Designing a minibinder against S-adenosylmethionine decarboxylase proenzyme

The target was a bacterial S-adenosylmethionine decarboxylase proenzyme.

Target sequence: MRALGRHLLCEYHGCDRELLNRPEAIRTHLLAAVTKAGATPVQDMVHAFSPHGVTGVVVIEESHFSIHTWPEYGYAAVDLFTCGETVDPWIAFEHLSRELRAASHSVIEMRRGLLPAPDGKLPHKPVV

Starting binder sequence: SPYKKRREEFKKVLEKALEIYEKLLKKGKITQEQFDMEKSALDFDYQTYAATLYYFEALDKAN

This is the structural model for those sequences.
């Protein structure tokens, strides 16, 4: 069985606090993560909050990458969702860990859209 | 509140992202199955973000 999508939930701690509050730096790093993972961005969106914090999203045809930063805690939450086999979200995870200068992280991979059978039929009704 | 504003702004960002996926679906660039999965993934992203904001808001009130 092969999942249609891979969803990484990433927590980054001890990040560079000044970097986490720079919207254009976050945009640049997120776009680079997308490209290194083997995807081509369709559109990126970045929003800065007062007095601090950044949200970024990159839309790809079959996936999206998002980041939310809390400079006040040195913390970033990253969501890396991909469909298909050509985009590797773990490359994006590792790139962001380096660029944000995270001291530690935790990550969970969830597989999405598990297909029941190759021919689309329920396995328990092959002869009825 | 600054937490409510962050939730609302991210929801607007995700609505824009969903509009892009709707256009891709209409153009045949993605399948209905891919669109449904991306819509679900965007909703999950929102729910996770909102939960994180709730926890940080509670921490601020405790201080």
């Amino acid at each position: 069985m092969r999942a249609l999508g891979r969803h990484l939930l990433c927590e980054y701690h001890g990040c560079d606090r000044e970097l986490l509050n720079r919207p254009e730096a976050i945009r640049t790093h997120l776009l680079a993560a997308v490209t290194k993972a083997g995807a081509t961005p369709v559109q990126d969106m970045v929003h800065a909050f007062s007095p601090h914090g950044v949200t970024g999203v990159v839309v790809i045809e079959e996936s999206h990458f998002s980041i939310h930063t809390w400079p006040e805690y040195g913390y970033a939450a990253v969501d890396l969702f991909t469909c298909g086999e050509t985009v590797d979200p773990w490359i994006a995870f590792e790139h962001l860990s380096r660029e944000l200068r995270a001291a530690s992280h935790s990550v969970i991979e969830m597989r999405r859209g598990l297909l029941p059978a190759p021919d689309g039929k329920l396995p328990h009704k092959p002869v009825v | 509140s600054p937490y409510k504003k962050r939730r609302e702004e991210f929801k607007k960002v995700l609505e824009k992202a969903l509009e892009i996926y709707e256009k891709l679906l209409k153009k045949g660039k993605i399948t209905q199955e891919q669109f449904d999965m991306e819509k679900s993934a965007l909703d999950f992203d929102y729910q996770t973000y909102a939960a994180t904001l709730y926890y940080f808001e509670a921490l601020d009130k405790a201080n």

All structures and binding outcomes here were predicted by a computer model, and none was measured in an experiment.

The first mutant, R6K+Y21F+F44W, came out level with the starting design in the prediction. Binder K6 kept the arginine's contact with target F49 but lost target W70 and a hydrogen bond to the target backbone at T69. Lacking a hydroxyl, binder F21 still lay against target V59 but no longer bonded to the target backbone at I60 and S63. Binder W44 kept target M110 while leaving H7 and L9. The contacts did not explain why these losses cost so little. The starting design remained the running best.

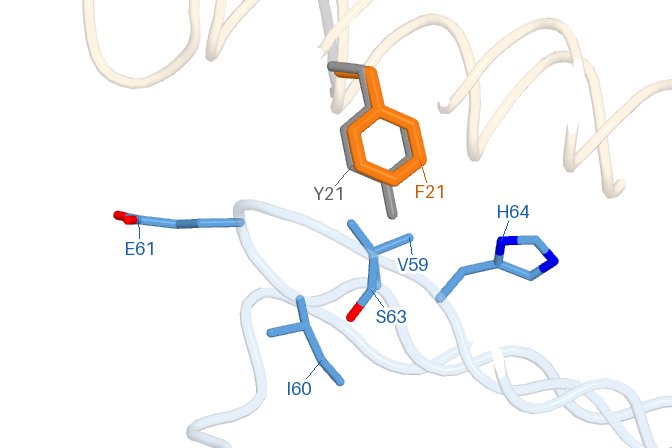
Binder Y21F beside target V59, I60, E61, S63 and H64, with the old side chain gray, the new one orange and target residues blue. Only one of the repeated predictions is pictured each time, with dashes for its possible hydrogen bonds; some don't hold up in repeat predictions, and the text doesn't count them.

R6A+V13A+K29M had a neutral predicted effect and was not kept. Binder A6, like lysine, retained only target F49. The other mutations sat at the margins, where binder position 13 grazed target M45 and V57, and loop position 29 grazed target E61, both before and after.

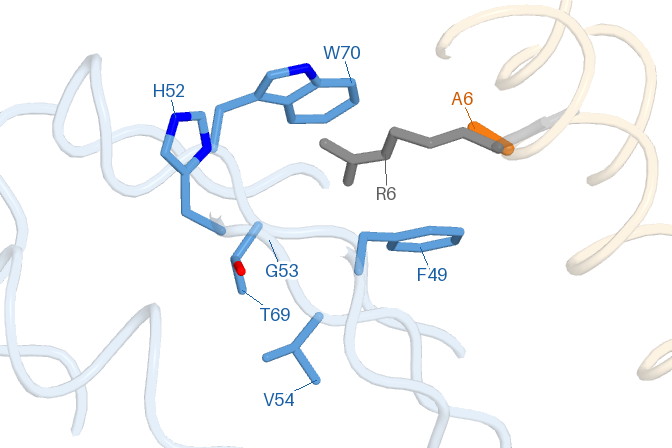
Binder R6A near target F49, T69 and W70.

K16A+I20R+E38F was a far poorer predicted binder. In the binder's first helix, I20 had rested against target Q43 and V59, whereas arginine only brushed target Q43 and M45. In its second helix, F38 gave up the glutamate's hydrogen bond to target H64 and contact with F81, lying instead against target E62, S63 and C83. Binder L24 and I30 both lost target E61, while position 16 stayed peripheral. A charge in place of a hydrophobic contact, or an oversized ring, could have been responsible, but neither was tested alone.

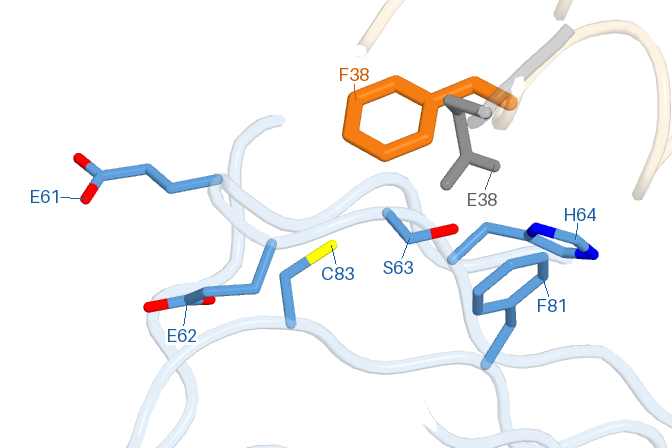
Binder E38F among target E61, E62, S63, H64, F81 and C83.

F56Y made no real difference to the prediction, so the running best stood. Either ring lay against target W70, Y73 and Y75, suggesting that this aromatic patch had room for a hydroxyl but no particular use for it.

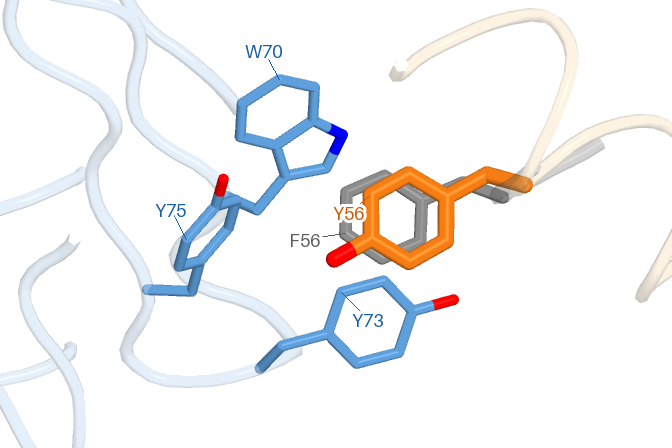
Binder F56Y beside target W70, Y73 and Y75.

For F10R+F44L+D60P, the predicted effect was negative. Binder R10 stayed against target H68 and formed hydrogen bonds to target T55 and S66. However, the smaller binder L44 lost target L9, and binder P60 lost the aspartate's hydrogen bond to target Y73. Proline also tends to disturb helices, and burying arginine is costly, so any of the mutations might have outweighed the new bonds.

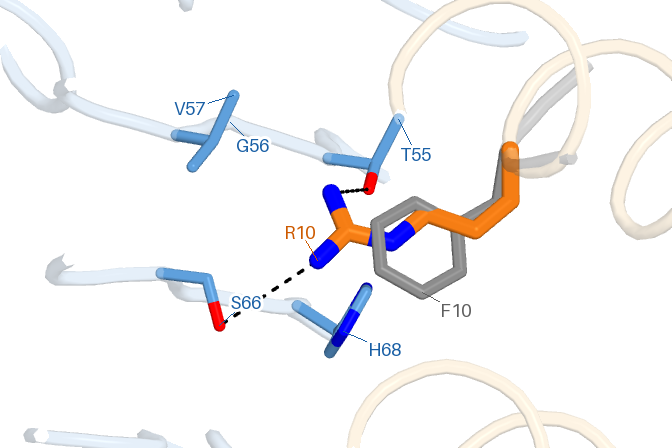
Binder F10R near target T55, V57, S66 and H68.

D45H came out behind in the prediction. Binder D45 had hydrogen-bonded to H64, S66 and H68 along a target strand, despite sitting near the like charge of target D79. Histidine removed that repulsion and bonded to target S66, H68 and D79, but not H64. The compact carboxylate probably fitted this polar site well enough to offset its unfavorable neighbor.

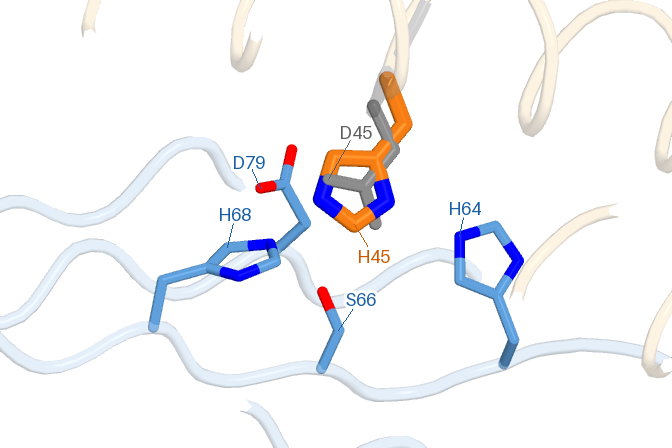
Binder D45H with target H64, S66, H68 and D79.

E38L was a better predicted binder and became the running best. Leucine gave up the hydrogen bond to target H64, kept target S63 and F81, and added E62 and C83. Binder Q34 also reached target C83, although binder D45 lost its bond to target H68. Removing a negative charge near the target's acidic E61 and E62 plausibly helped, as did placing a nonpolar side chain beside target F81.

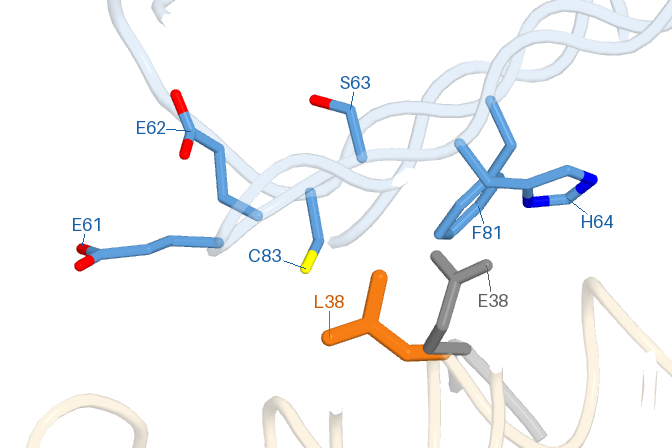
Binder E38L among target E61, E62, S63, H64, F81 and C83.

Added to that design, L53S had a positive predicted effect and was carried forward too. Leucine had leaned on target W70, which serine hardly reached. Meanwhile binder R6 traded a bond to the backbone of target H52 for contact with target G53 and hydrogen bonds to target T55 and the V54 backbone. The benefit may therefore have been indirect, with the smaller residue letting nearby side chains settle differently.

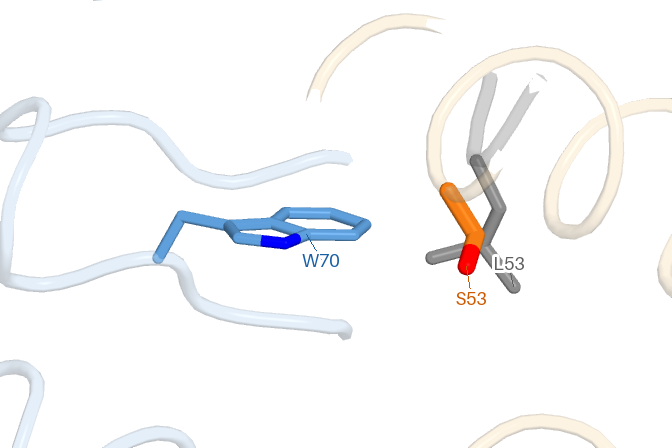
Binder L53S beside target W70.

S40A+F44W+D60I fell far behind the running best in the prediction. Binder A40 lost the serine's hydrogen bond to target R112, and binder M37 lost touch with that arginine as well. Binder I60 could not replace the aspartate's bond to target Y73. Binder W44 kept target H7, L9 and M110, and had appeared earlier in a neutral mutant, so the lost polar contacts were the likelier cause, though this was not isolated.

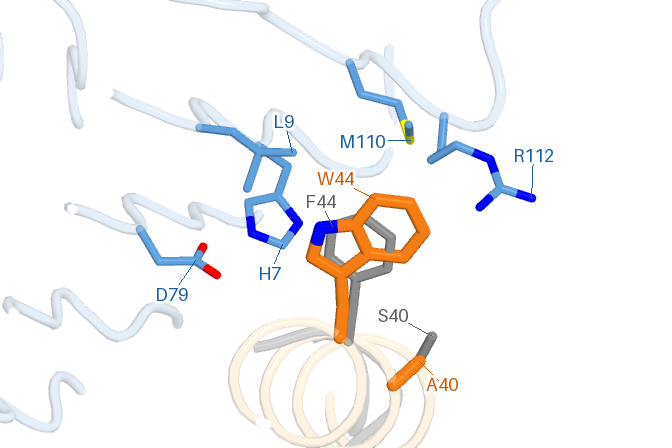
Binder F44W and S40A with target H7, L9, D79, M110 and R112.

I20V gave a poorer predicted binder. Valine still met target Q43 and V59, but binder V13 lost its contact with target H47. Being a carbon smaller, valine may have filled the space between the binder's first helix and the target's strands less completely.

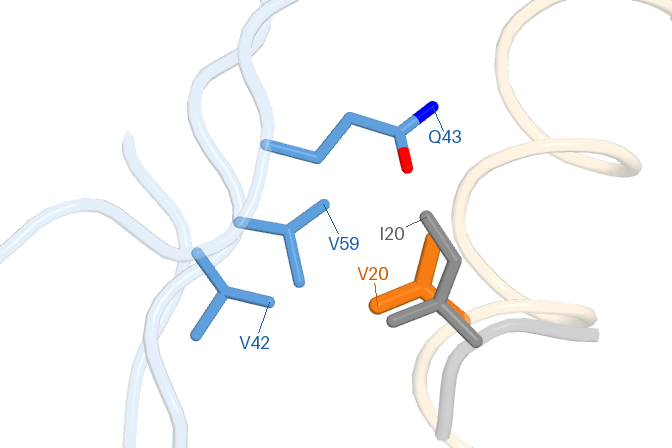
Binder I20V near target V42, Q43 and V59.

With T52I the prediction was essentially unchanged, and threonine stayed. Both side chains sat against target W70 and Y75, so extra hydrophobic surface apparently offered little there. Elsewhere, binder V13 and E33 lost contact with target H47 and L4, respectively.

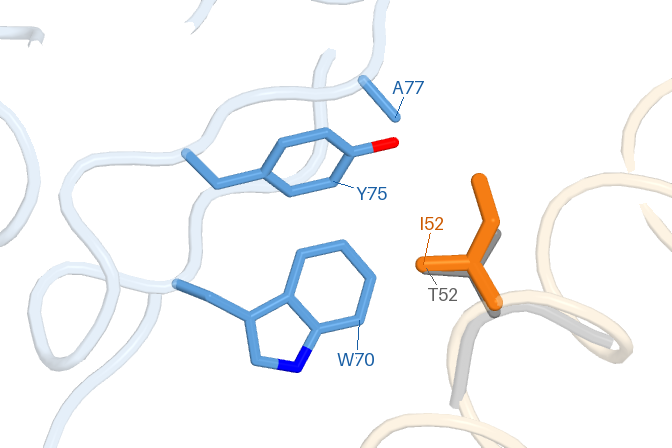
Binder T52I beside target W70, Y75 and A77.

F10T+L38H+Y49A came out ahead in the prediction and became the running best. Binder H38 kept target E62, S63 and F81, let go of C83, and added a hydrogen bond to the backbone of target E61. The other mutations removed aromatic bulk: binder T10 only skimmed target F49, T55 and H68, and binder A49 kept target H68 while releasing W70. Binder R6 moved from target G53, V54 and T55 onto W70, and binder D45 regained its bond to target H68. Histidine's polar ring and reduced crowding around target H68 were both plausible contributors, but their effects could not be separated.

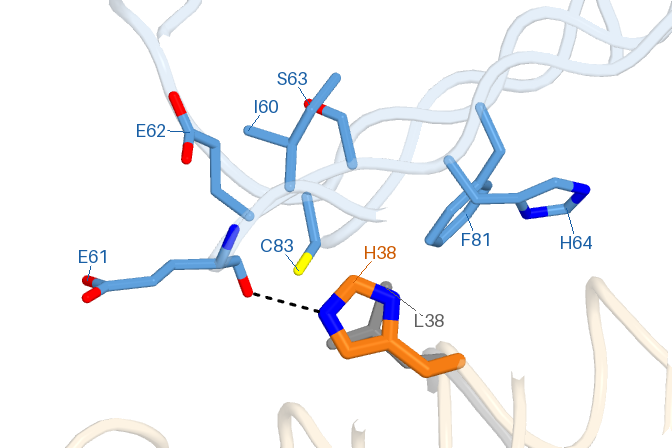
Binder L38H among target E61, E62, S63, F81 and C83.

R6K+A49E+L59F was neither a better nor a poorer predicted binder, and was set aside. This time binder K6 reproduced the arginine's contacts with target F49, W70 and the T69 backbone. Binder E49 added a hydrogen bond to target W70, while binder F59 lost the leucine's faint contact with target Y73. Binder Y3 and L14 also joined the interface, showing that added contacts did not guarantee a better prediction.

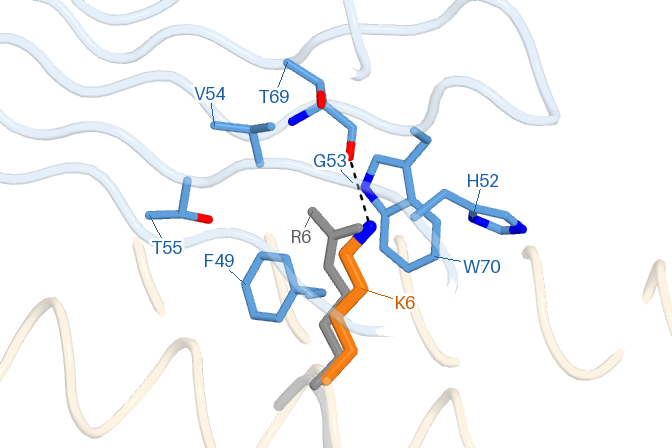
Binder R6K near target F49, T69 and W70.

The predicted effect of K16L+A17G+H38W was negative. Binder L16 made firmer contact with target M45, but binder W38 lost target F81 and the bond to the E61 backbone. Binder Y21 lost its bond to target I60, and binder L24 and I30 parted from target E61, just as in the mutant containing F38. That repetition suggested that large rings at position 38 pushed this target loop away. Glycine at binder position 17 may also have weakened the first helix.

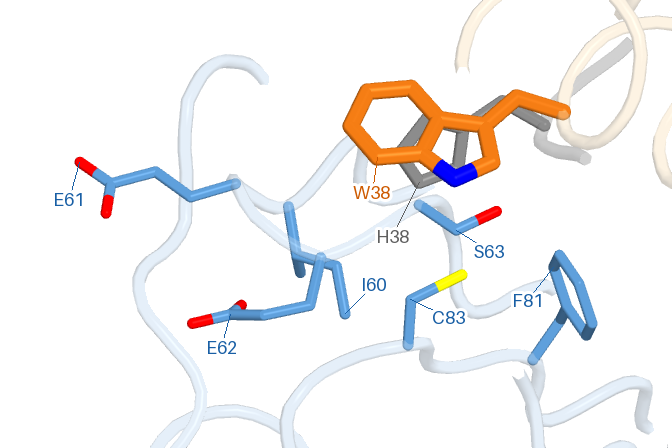
Binder H38W among target I60, E61, E62, S63, F81 and C83.

R6I+L24H+T48H trailed the running best in the prediction. Binder I6 kept only target F49, and binder H24 met target V42 where leucine had met E61. Binder H48 gained considerably over threonine, touching target L9 and A77 and bonding to target E11 and D79. Since earlier mutants had tolerated similar losses at position 6, suspicion fell more on the loss of binder L24 or the cost of burying binder H48.

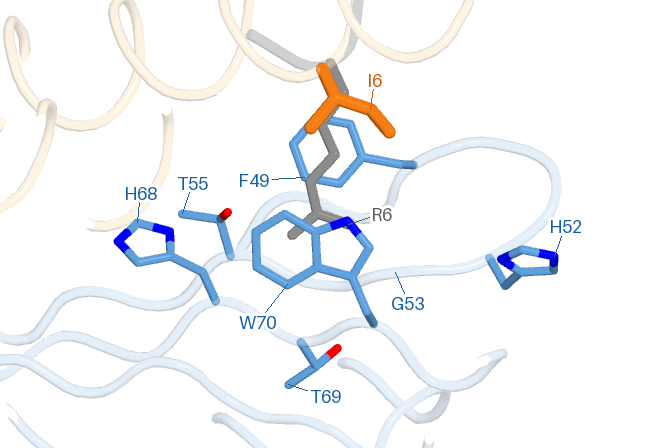
Binder R6I near target F49, H68, T69 and W70.

I20L tied with the running best in the prediction and was not adopted. Leucine covered the same target residues, Q43, M45 and V59. Target H64 switched its hydrogen bond from binder D45 to binder H38, and binder L24 lost target E61. Set beside I20V, this suggested that size mattered more than branching at position 20.

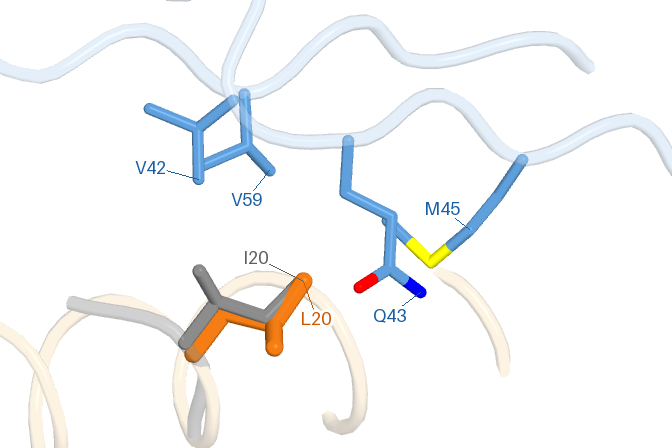
Binder I20L near target V42, Q43, M45 and V59.

The best design overall carried F10T+E38H+Y49A+L53S relative to the start, and was a far better predicted binder, with a confidently modelled interface.

Final binder sequence: SPYKKRREETKKVLEKALEIYEKLLKKGKITQEQFDMHKSALDFDYQTAAATSYYFEALDKAN

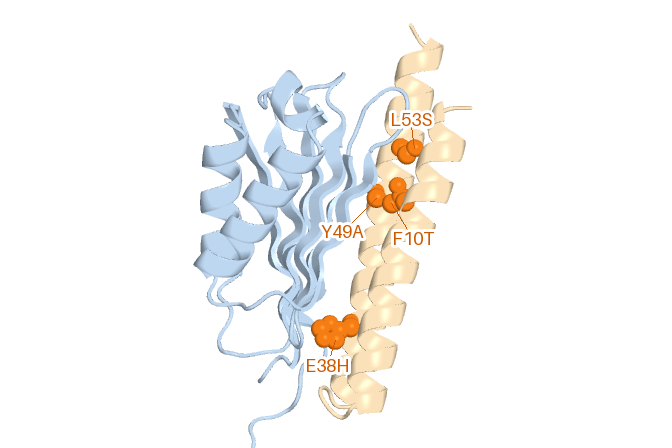
The whole final complex, with the target pale blue, the binder pale orange and side chains that differ from the start as orange spheres.

Taken together, the predictions favored a binder whose second helix laid both polar and hydrophobic side chains across the target's strands. Binder position 45 preferred aspartate to histidine against target H64, S66 and H68. Position 38 did best with a medium-sized leucine or histidine between target F81 and the acidic E61 and E62 loop. The favored designs also kept aromatic rings at binder 44, facing target H7, L9 and M110, and at binder 56, facing target W70, Y73 and Y75, along with hydrogen bonds from binder S40 and D60 to target R112 and Y73. In the first helix, position 20 favored isoleucine or leucine against target V59, while position 6 was more permissive. Small residues suited binder 53 and, at least alongside H38, positions 10 and 49.

The predictions disfavored shortening binder position 20 to valine or replacing binder D45 with histidine. On the less certain evidence of combined mutations, they also argued against phenylalanine or tryptophan at 38, arginine at 20, glycine or proline within the helices, and removing the hydrogen-bonding side chains at 40 and 60.